User: The target is an OmpH family outer membrane protein from Pseudomonadota.

Target sequence: MEKNVFRFLKVTFAALAFTLPTLAMAQGKIAVVNLQEAILQTDIAQKRLTEVRNQEDYKADKAEFDKLKKEFDQLVQKFQKDAAVMSQEQQVAARQKLANKQSDLEHVTGKLQQAEQGAGQGLLQEMSPRVQEVLRELITTEGIGLLLQRSSVIHADAGYSITAKVTDKLNQMPAE

Starting minibinder: MISAELAAVLTPDELARLRRRMKMADYLSQDEDSGDSWLESFALDPEVNGKVQRYWDEKFAEWFGPDGRRRR

In silico complex, binder last:
Amino acid sequence: MEKNVFRFLKVTFAALAFTLPTLAMAQGKIAVVNLQEAILQTDIAQKRLTEVRNQEDYKADKAEFDKLKKEFDQLVQKFQKDAAVMSQEQQVAARQKLANKQSDLEHVTGKLQQAEQGAGQGLLQEMSPRVQEVLRELITTEGIGLLLQRSSVIHADAGYSITAKVTDKLNQMPAE
Amino acid sequence: MISAELAAVLTPDELARLRRRMKMADYLSQDEDSGDSWLESFALDPEVNGKVQRYWDEKFAEWFGPDGRRRR
């Protein structure tokens, strides 16, 4: 009697154990993506940045930037060398000249920054339909059950990332 | 390249702004057309970085719906 109950319980436990792992494996894998990184690392992105930097107004602003940066660095160096022998009135005048040059440099830096970041934002919008198609494909072919933005994740090992796969897929899509 | 003398005559906000602009100026001085450097330039401007984050949030809601379900 006791022996038969023990064998019956052992068979029942084994059957239950087989069903538990099956239920646990119903979920797909976890992946993490940085879409901005994926897009900006494409061949199209590198070409787009080069194109922006080859525009005539960009080149003119870059030349002004180079000139102003050199002048600013020279003023800083001069101020550092002369500071110990300047009167208070001379220090005020030198600070004002430095502040004016810094403002000029900051203005042209902002123009160059806006040109590049505006082009990058435009590229993100342009690429969005292709990204959607690539994500839908990768979710299916990779068996992804949960896809997270990198910005929402404190830590993920590199093996969770599909960022490079998204870049590779985007580079394979027709430009036309 | 901010000397102690220059840093001493600036307010904390002015110094922080100058440091951000000098990092952007260092980026602009490089002759590199790489995605990694371009991505880093976005991080140097919090307003632009915030716009990009909001753009993707809106796209994910459009693609997957308001409850995050995948659309087919």

Model: Every binding verdict here, like every structure, comes from prediction rather than measurement.

User: Does S29I with F42S improve the minibinder's binding to the target?

Model: No, the pair is predicted to make binding worse. In the starting design, binder Phe42 in helix 3 rests against target Gln36, Leu40, Gln117 and Gly120, while binder Ser29 in helix 2 only grazes target Phe65 and Lys69. Losing the ring may be the cost, but the substitutions come together and the mutant cannot be placed reliably. The start remains the working design.

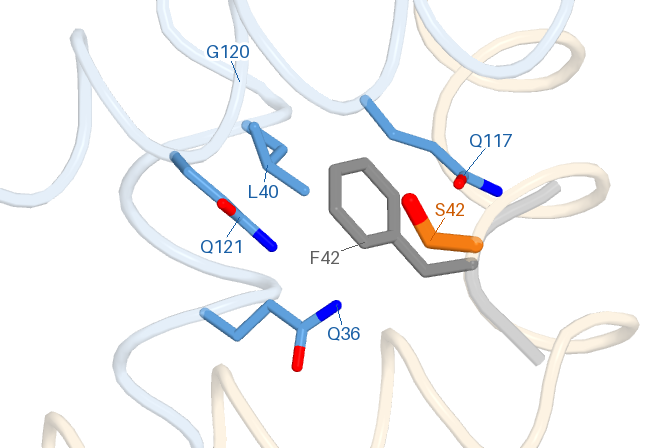
F42S is shown with the old side chain in gray, the new one in orange, and target Gln36, Leu40, Gln117 and Gly120 in blue. Throughout, dashed lines are the polar contacts of just the one model drawn; the text goes by what most predictions agree on, which may be fewer bonds.

User: Could you estimate whether Y55T with W63T strengthens, weakens or preserves binding?

Model: Weakens, by this estimate. In binder helix 4, Tyr55 touches target Gln125 and hydrogen-bonds to Ser128, while binder Trp63 covers target Ser128, Val131 and Gln132. Threonines offer less surface and suit helices less well, but without a dependable pose or separate tests the cause is uncertain.

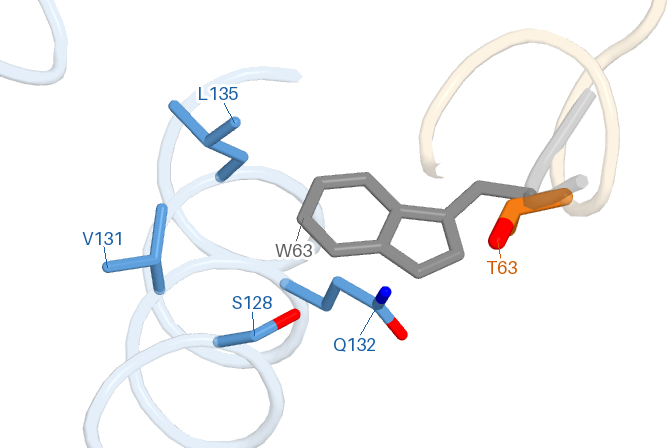
W63T is shown beside target Ser128, Val131, Gln132 and Leu135.

User: Is the F60Q mutant predicted to bind more strongly?

Model: No, it appears to bind more weakly. Binder Phe60, in helix 4, lies against target Leu35 and Gln149. The glutamine's contacts are unresolved, but a polar amide is probably a poor partner for that leucine.

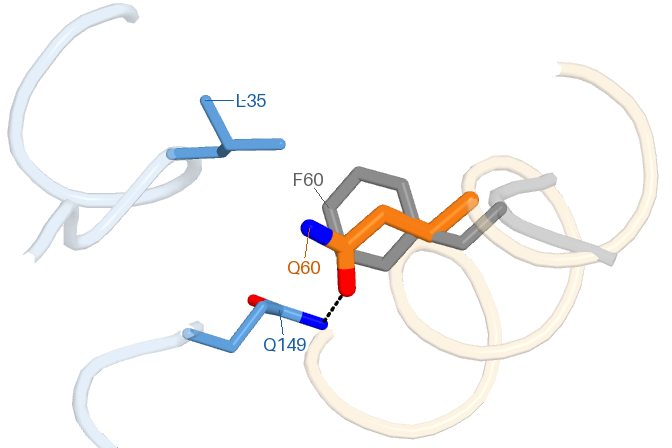
F60Q is shown beside target Leu35 and Gln149.

User: What verdict would you give E32W?

Model: Unfavourable; predicted binding goes down. Binder Glu32 sits in a loop and hydrogen-bonds through its backbone to target Arg53. Tryptophan adds bulk and removes a negative charge near that arginine. Either could matter, though no trustworthy pose shows which.

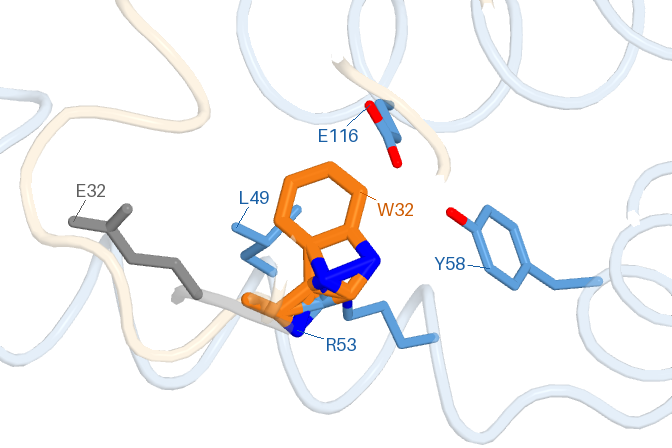
E32W is shown beside target Leu49, Arg53, Tyr58 and Glu116.

User: Does V48G improve binding?

Model: No, it is predicted to be roughly neutral. Binder Val48, in helix 4, leans on target Gln117, which glycine hardly reaches. Elsewhere, binder Ser3 and Arg17 gain hydrogen bonds to target Gln80 and Ser103, respectively, perhaps offsetting the loss. The working design keeps valine.

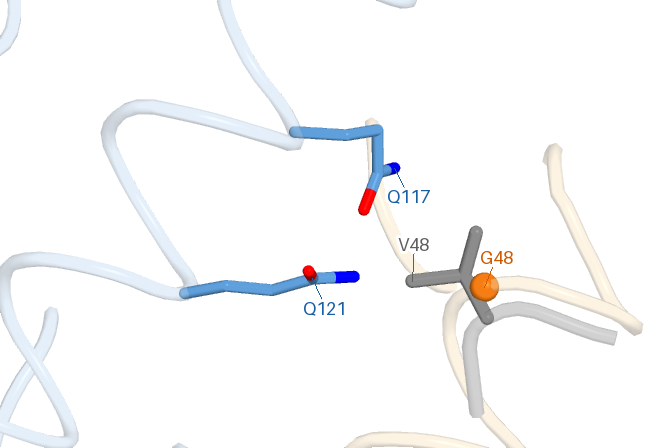
V48G is shown beside target Gln117 and Gln121.

User: What is your best estimate of how Y55Q affects binding?

Model: It weakens it, by this estimate. The substitution removes the binder tyrosine that meets target Gln125 and hydrogen-bonds to Ser128. Glutamine can also form hydrogen bonds, but the mutant's placement is too uncertain to explain why it falls short.

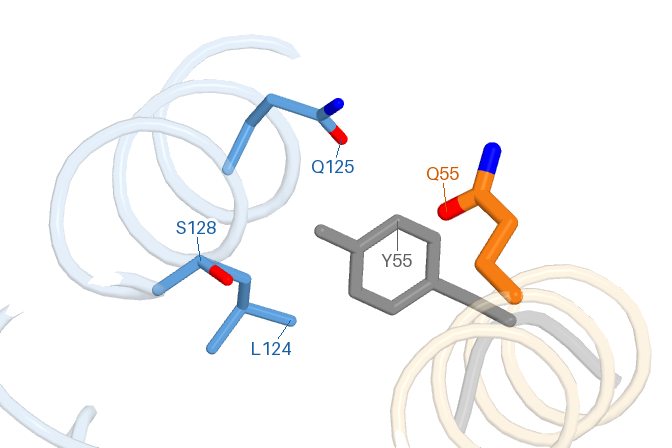
Y55Q is shown beside target Leu124, Gln125 and Ser128.

User: Is the D33P mutant predicted to bind more strongly?

Model: Yes, it appears to. Binder Asp33, in a loop, hydrogen-bonds to target Thr50 and forms a salt bridge with Arg53. Proline instead nestles against target Leu49 and Arg53. Target Arg53 also trades its hydrogen bonds with binder Tyr27 and Glu32 for the backbone of binder Gln30. Nonpolar contact and a stiffer loop plausibly outweigh the lost polar links. D33P enters the working design.

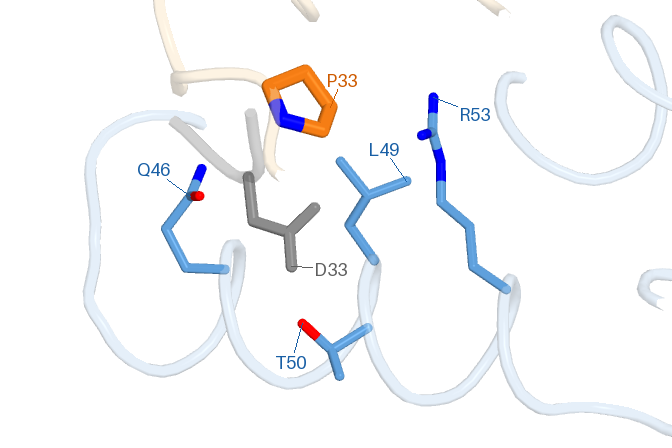
D33P is shown beside target Leu49, Thr50 and Arg53.

User: What verdict would you give M1L with L28I?

Model: Neutral; predicted binding is flat. Binder Met1 only brushes target Gln80, whereas leucine makes a backbone hydrogen bond to it. At binder position 28, in helix 2, isoleucine keeps leucine's contacts with target Phe65 and Leu112 and exchanges Thr109 for Lys62. The hydrophobic fit seems largely preserved. Neither substitution is kept.

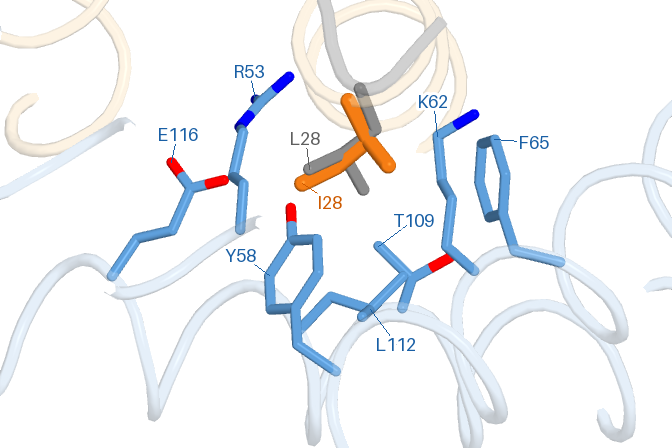
L28I is shown beside target Lys62, Phe65, Thr109 and Leu112.

User: Does M24N improve binding?

Model: Yes, according to the prediction. Binder Met24, in helix 2, simply rests against target Gln113, whereas asparagine hydrogen-bonds to it. Pairing amide with amide probably suits this polar spot. Binder Arg17 also gains a hydrogen bond to target Ser103, and binder Leu18 reaches target Leu98. M24N joins D33P in the working design.

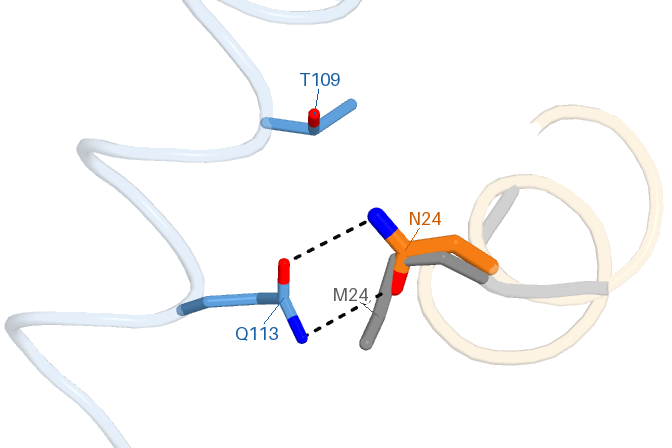
M24N is shown beside target Thr109 and Gln113.

User: Would you estimate that N24I strengthens, weakens or preserves binding?

Model: Weakens it greatly, by this estimate. Isoleucine still touches target Gln113, but its side chain cannot make the hydrogen bond of binder Asn24. Binder Arg17 also loses its hold on target Gln102 and Ser103. With methionine also behind asparagine, this position seems to reward hydrogen bonding over nonpolar bulk.

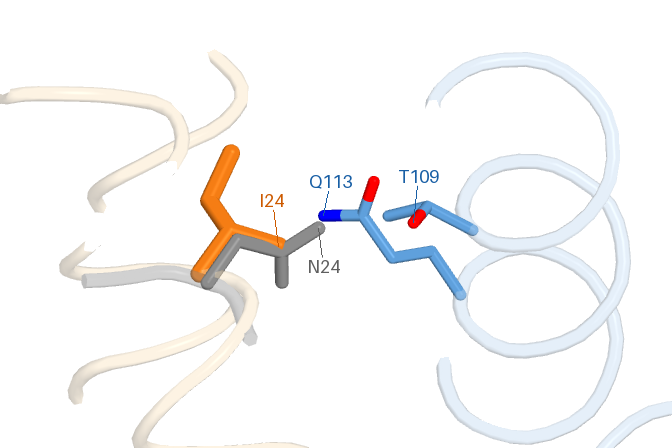
N24I is shown beside target Thr109 and Gln113.

User: Is the mutant with S29V and F42Q predicted to bind more strongly?

Model: No, it appears to bind far more weakly. In the working design, Ser29 meets target Lys69, and binder Phe42 sits on target Gln36, Leu40 and Gln117. No reliable arrangement emerges for the mutant. Both mutants lacking the ring also put a branched residue at position 29, so the blame cannot be divided.

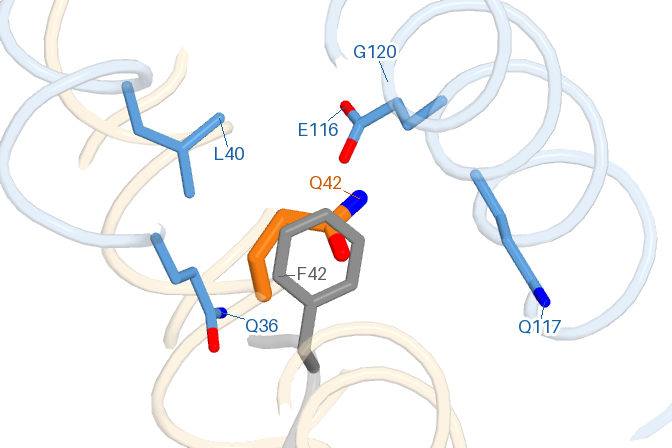
F42Q is shown beside target Gln36, Leu40 and Gln117.

User: What verdict would you give R21L?

Model: Neutral; modelled binding is flat. Binder Arg21, in helix 2, lies along target Phe72 and Leu105, with a salt bridge to Glu106 and a hydrogen bond to Thr109. Leucine gives up those polar bonds but retains the packing and adds target Gln102, apparently an even trade. The working design is unchanged.

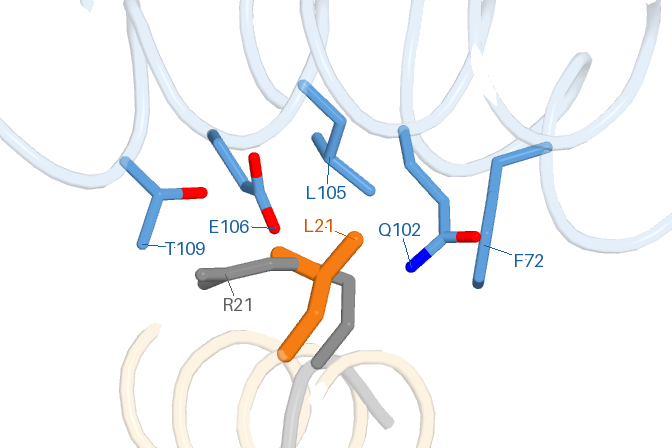
R21L is shown beside target Phe72, Gln102, Leu105, Glu106 and Thr109.

User: Does D36E with Y55S improve binding?

Model: No, the prediction is roughly neutral. Binder Asp36, in helix 3, hydrogen-bonds to target Gln41, while glutamate loses that bond and sits near the similarly charged target Glu37. Binder Tyr55 engages target Leu124, Gln125 and Ser128, while serine hydrogen-bonds to target Gln121 instead. The contacts do not fully explain the tolerance, but the ring seems dispensable in this setting. Neither substitution is carried forward.

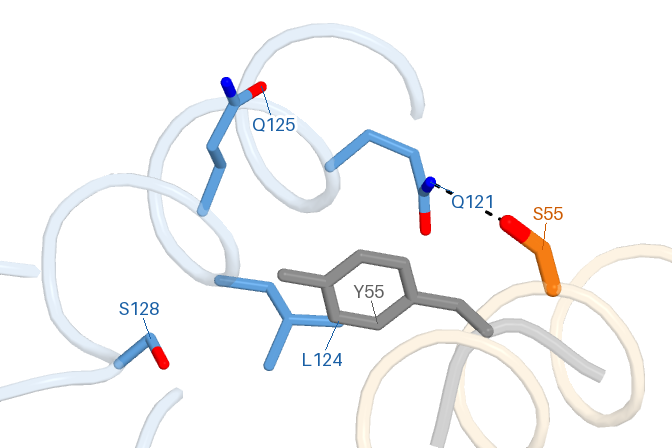
Y55S is shown beside target Gln121, Leu124, Gln125 and Ser128.

User: Could you give me your best estimate for W38Y?

Model: It weakens binding sharply, by this estimate. Binder Trp38, in helix 3, spans target Leu40, Ala45, Leu49 and Gly120. Tyrosine keeps the others but misses Gly120, and binder Asn24 and Gln30 lose their hydrogen bonds to target Gln113 and Arg53. The larger indole ring may be needed to fill this nonpolar patch and seat the binder.

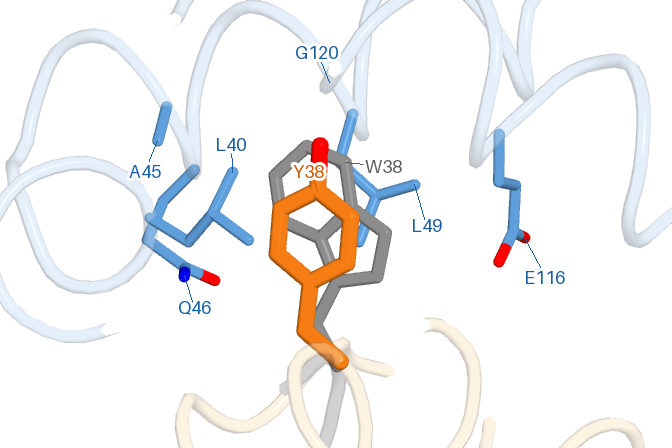
W38Y is shown beside target Leu40, Ala45, Leu49 and Gly120.

User: Is the L18T mutant predicted to bind more strongly?

Model: No, it appears to bind much more weakly. Binder Leu18, in helix 2, tucks against target Phe72 and Leu98. Threonine exchanges these for a hydrogen bond to target Gln102, and contacts near the binder's N-terminus rearrange. The new bond is probably poor compensation for the lost hydrophobic packing.

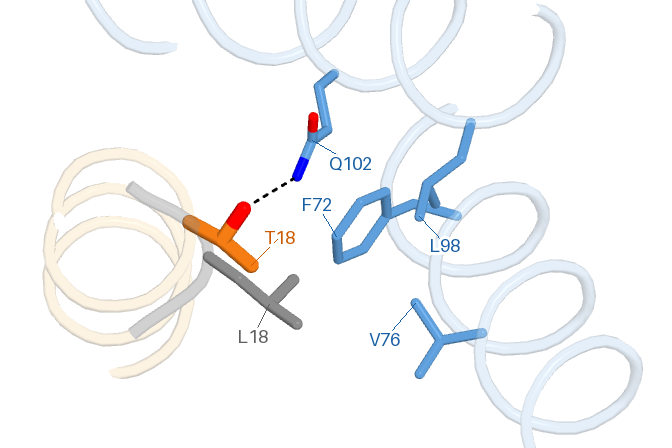
L18T is shown beside target Phe72, Leu98 and Gln102.

User: What verdict would you give V9A with F60L?

Model: Unfavourable; predicted binding goes down. Binder Val9, in helix 1, contacts target Phe79 and Gln91. Alanine keeps Phe79, loses Gln91 and makes a backbone hydrogen bond to target Arg95. Binder Leu60 meets target Leu35 and Gln149, as phenylalanine does. The local change is greater at position 9, but this pair alone cannot establish the cause. Both substitutions are left out.

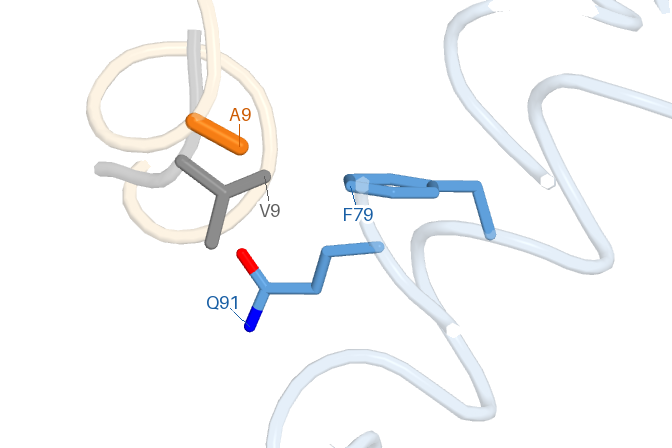
V9A is shown beside target Phe79 and Gln91.

User: Does V9Y improve binding?

Model: No, it is predicted to make binding far worse. Tyrosine retains valine's contact with target Phe79 but meets Arg95 in place of Gln91. Target Gln80 loses its packing with binder Leu6 and its backbone hydrogen bonds with binder Met1 and Ser3, although the Ser3 side chain bonds to it instead. The bulky ring may displace this end of the binder.

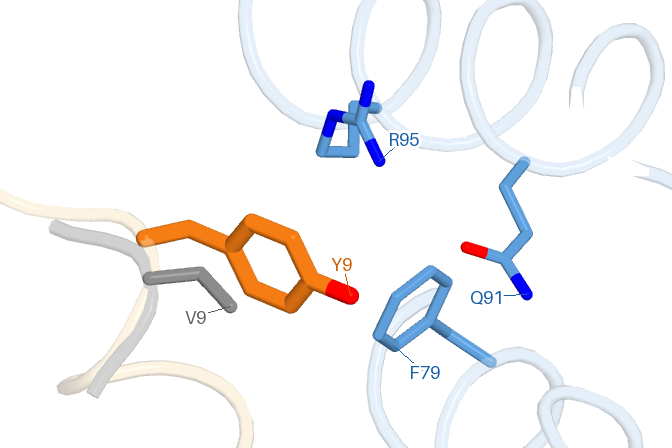
V9Y is shown beside target Phe79, Gln91 and Arg95, with the old binder laid onto the new pose.

User: Would you estimate that R21L with F60L strengthens, weakens or preserves binding?

Model: Strengthens, by this estimate. Binder Leu21 again gives up arginine's polar bonds and lies against target Phe72, Gln102, Leu105 and Glu106. Binder Leu60 keeps phenylalanine's partners, target Leu35 and Gln149, and binder Ser41 regains a backbone hydrogen bond to target Gln117. Since R21L alone is neutral, F60L appears to help, at least alongside Leu21. Leucine may fit more comfortably at position 60, though its unchanged partners do not explain the gain. Both substitutions enter the working design.

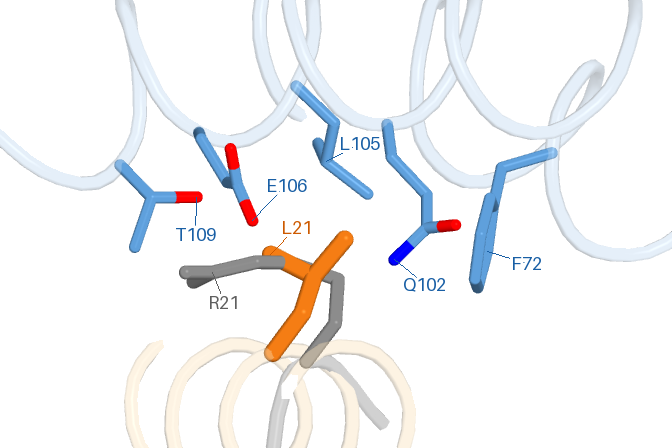
R21L is shown beside target Phe72, Gln102, Leu105 and Glu106.

User: Which design comes out best overall?

Model: The one carrying R21L, M24N, D33P and F60L, whose predicted binding is far better than the start's.

Its sequence is: MISAELAAVLTPDELARLRRLMKNADYLSQDEPSGDSWLESFALDPEVNGKVQRYWDEKLAEWFGPDGRRRR

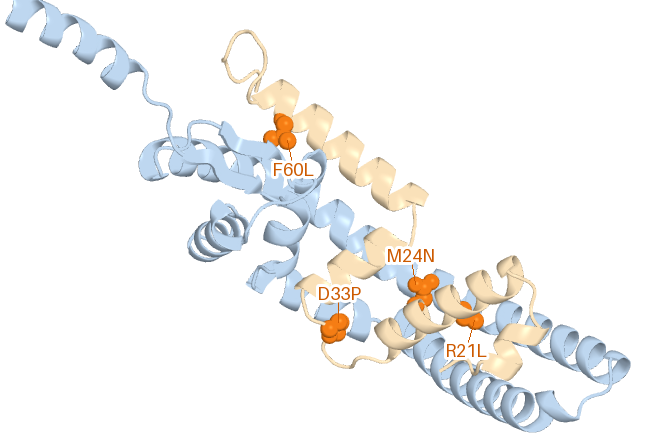
The whole complex is shown with the target in pale blue, the binder in pale orange, and side chains that differ from the start as orange spheres.

User: What does this target want from a binder?

Model: The predictions favour a long run of hydrophobic contacts along the target's helices. The clearest cases are binder Leu18 against target Phe72 and Leu98, binder Trp38 across target Leu40, Ala45, Leu49 and Gly120, and a nonpolar residue at binder position 60 against target Leu35, best as leucine paired with binder Leu21. Binder Phe42 and Trp63 also look worth keeping, though that evidence comes only from paired substitutions.

They also favour asparagine at binder position 24 to hydrogen-bond with target Gln113, proline at 33 against target Leu49 and Arg53, and a modest side chain such as valine at 9. Binder positions 28 and 48 appear more forgiving, and position 55 gives mixed results.

The binder changes they disfavour are polar residues at 18 or 60, nonpolar ones at 24, a smaller ring at 38, and bulky aromatics at 9 or 32.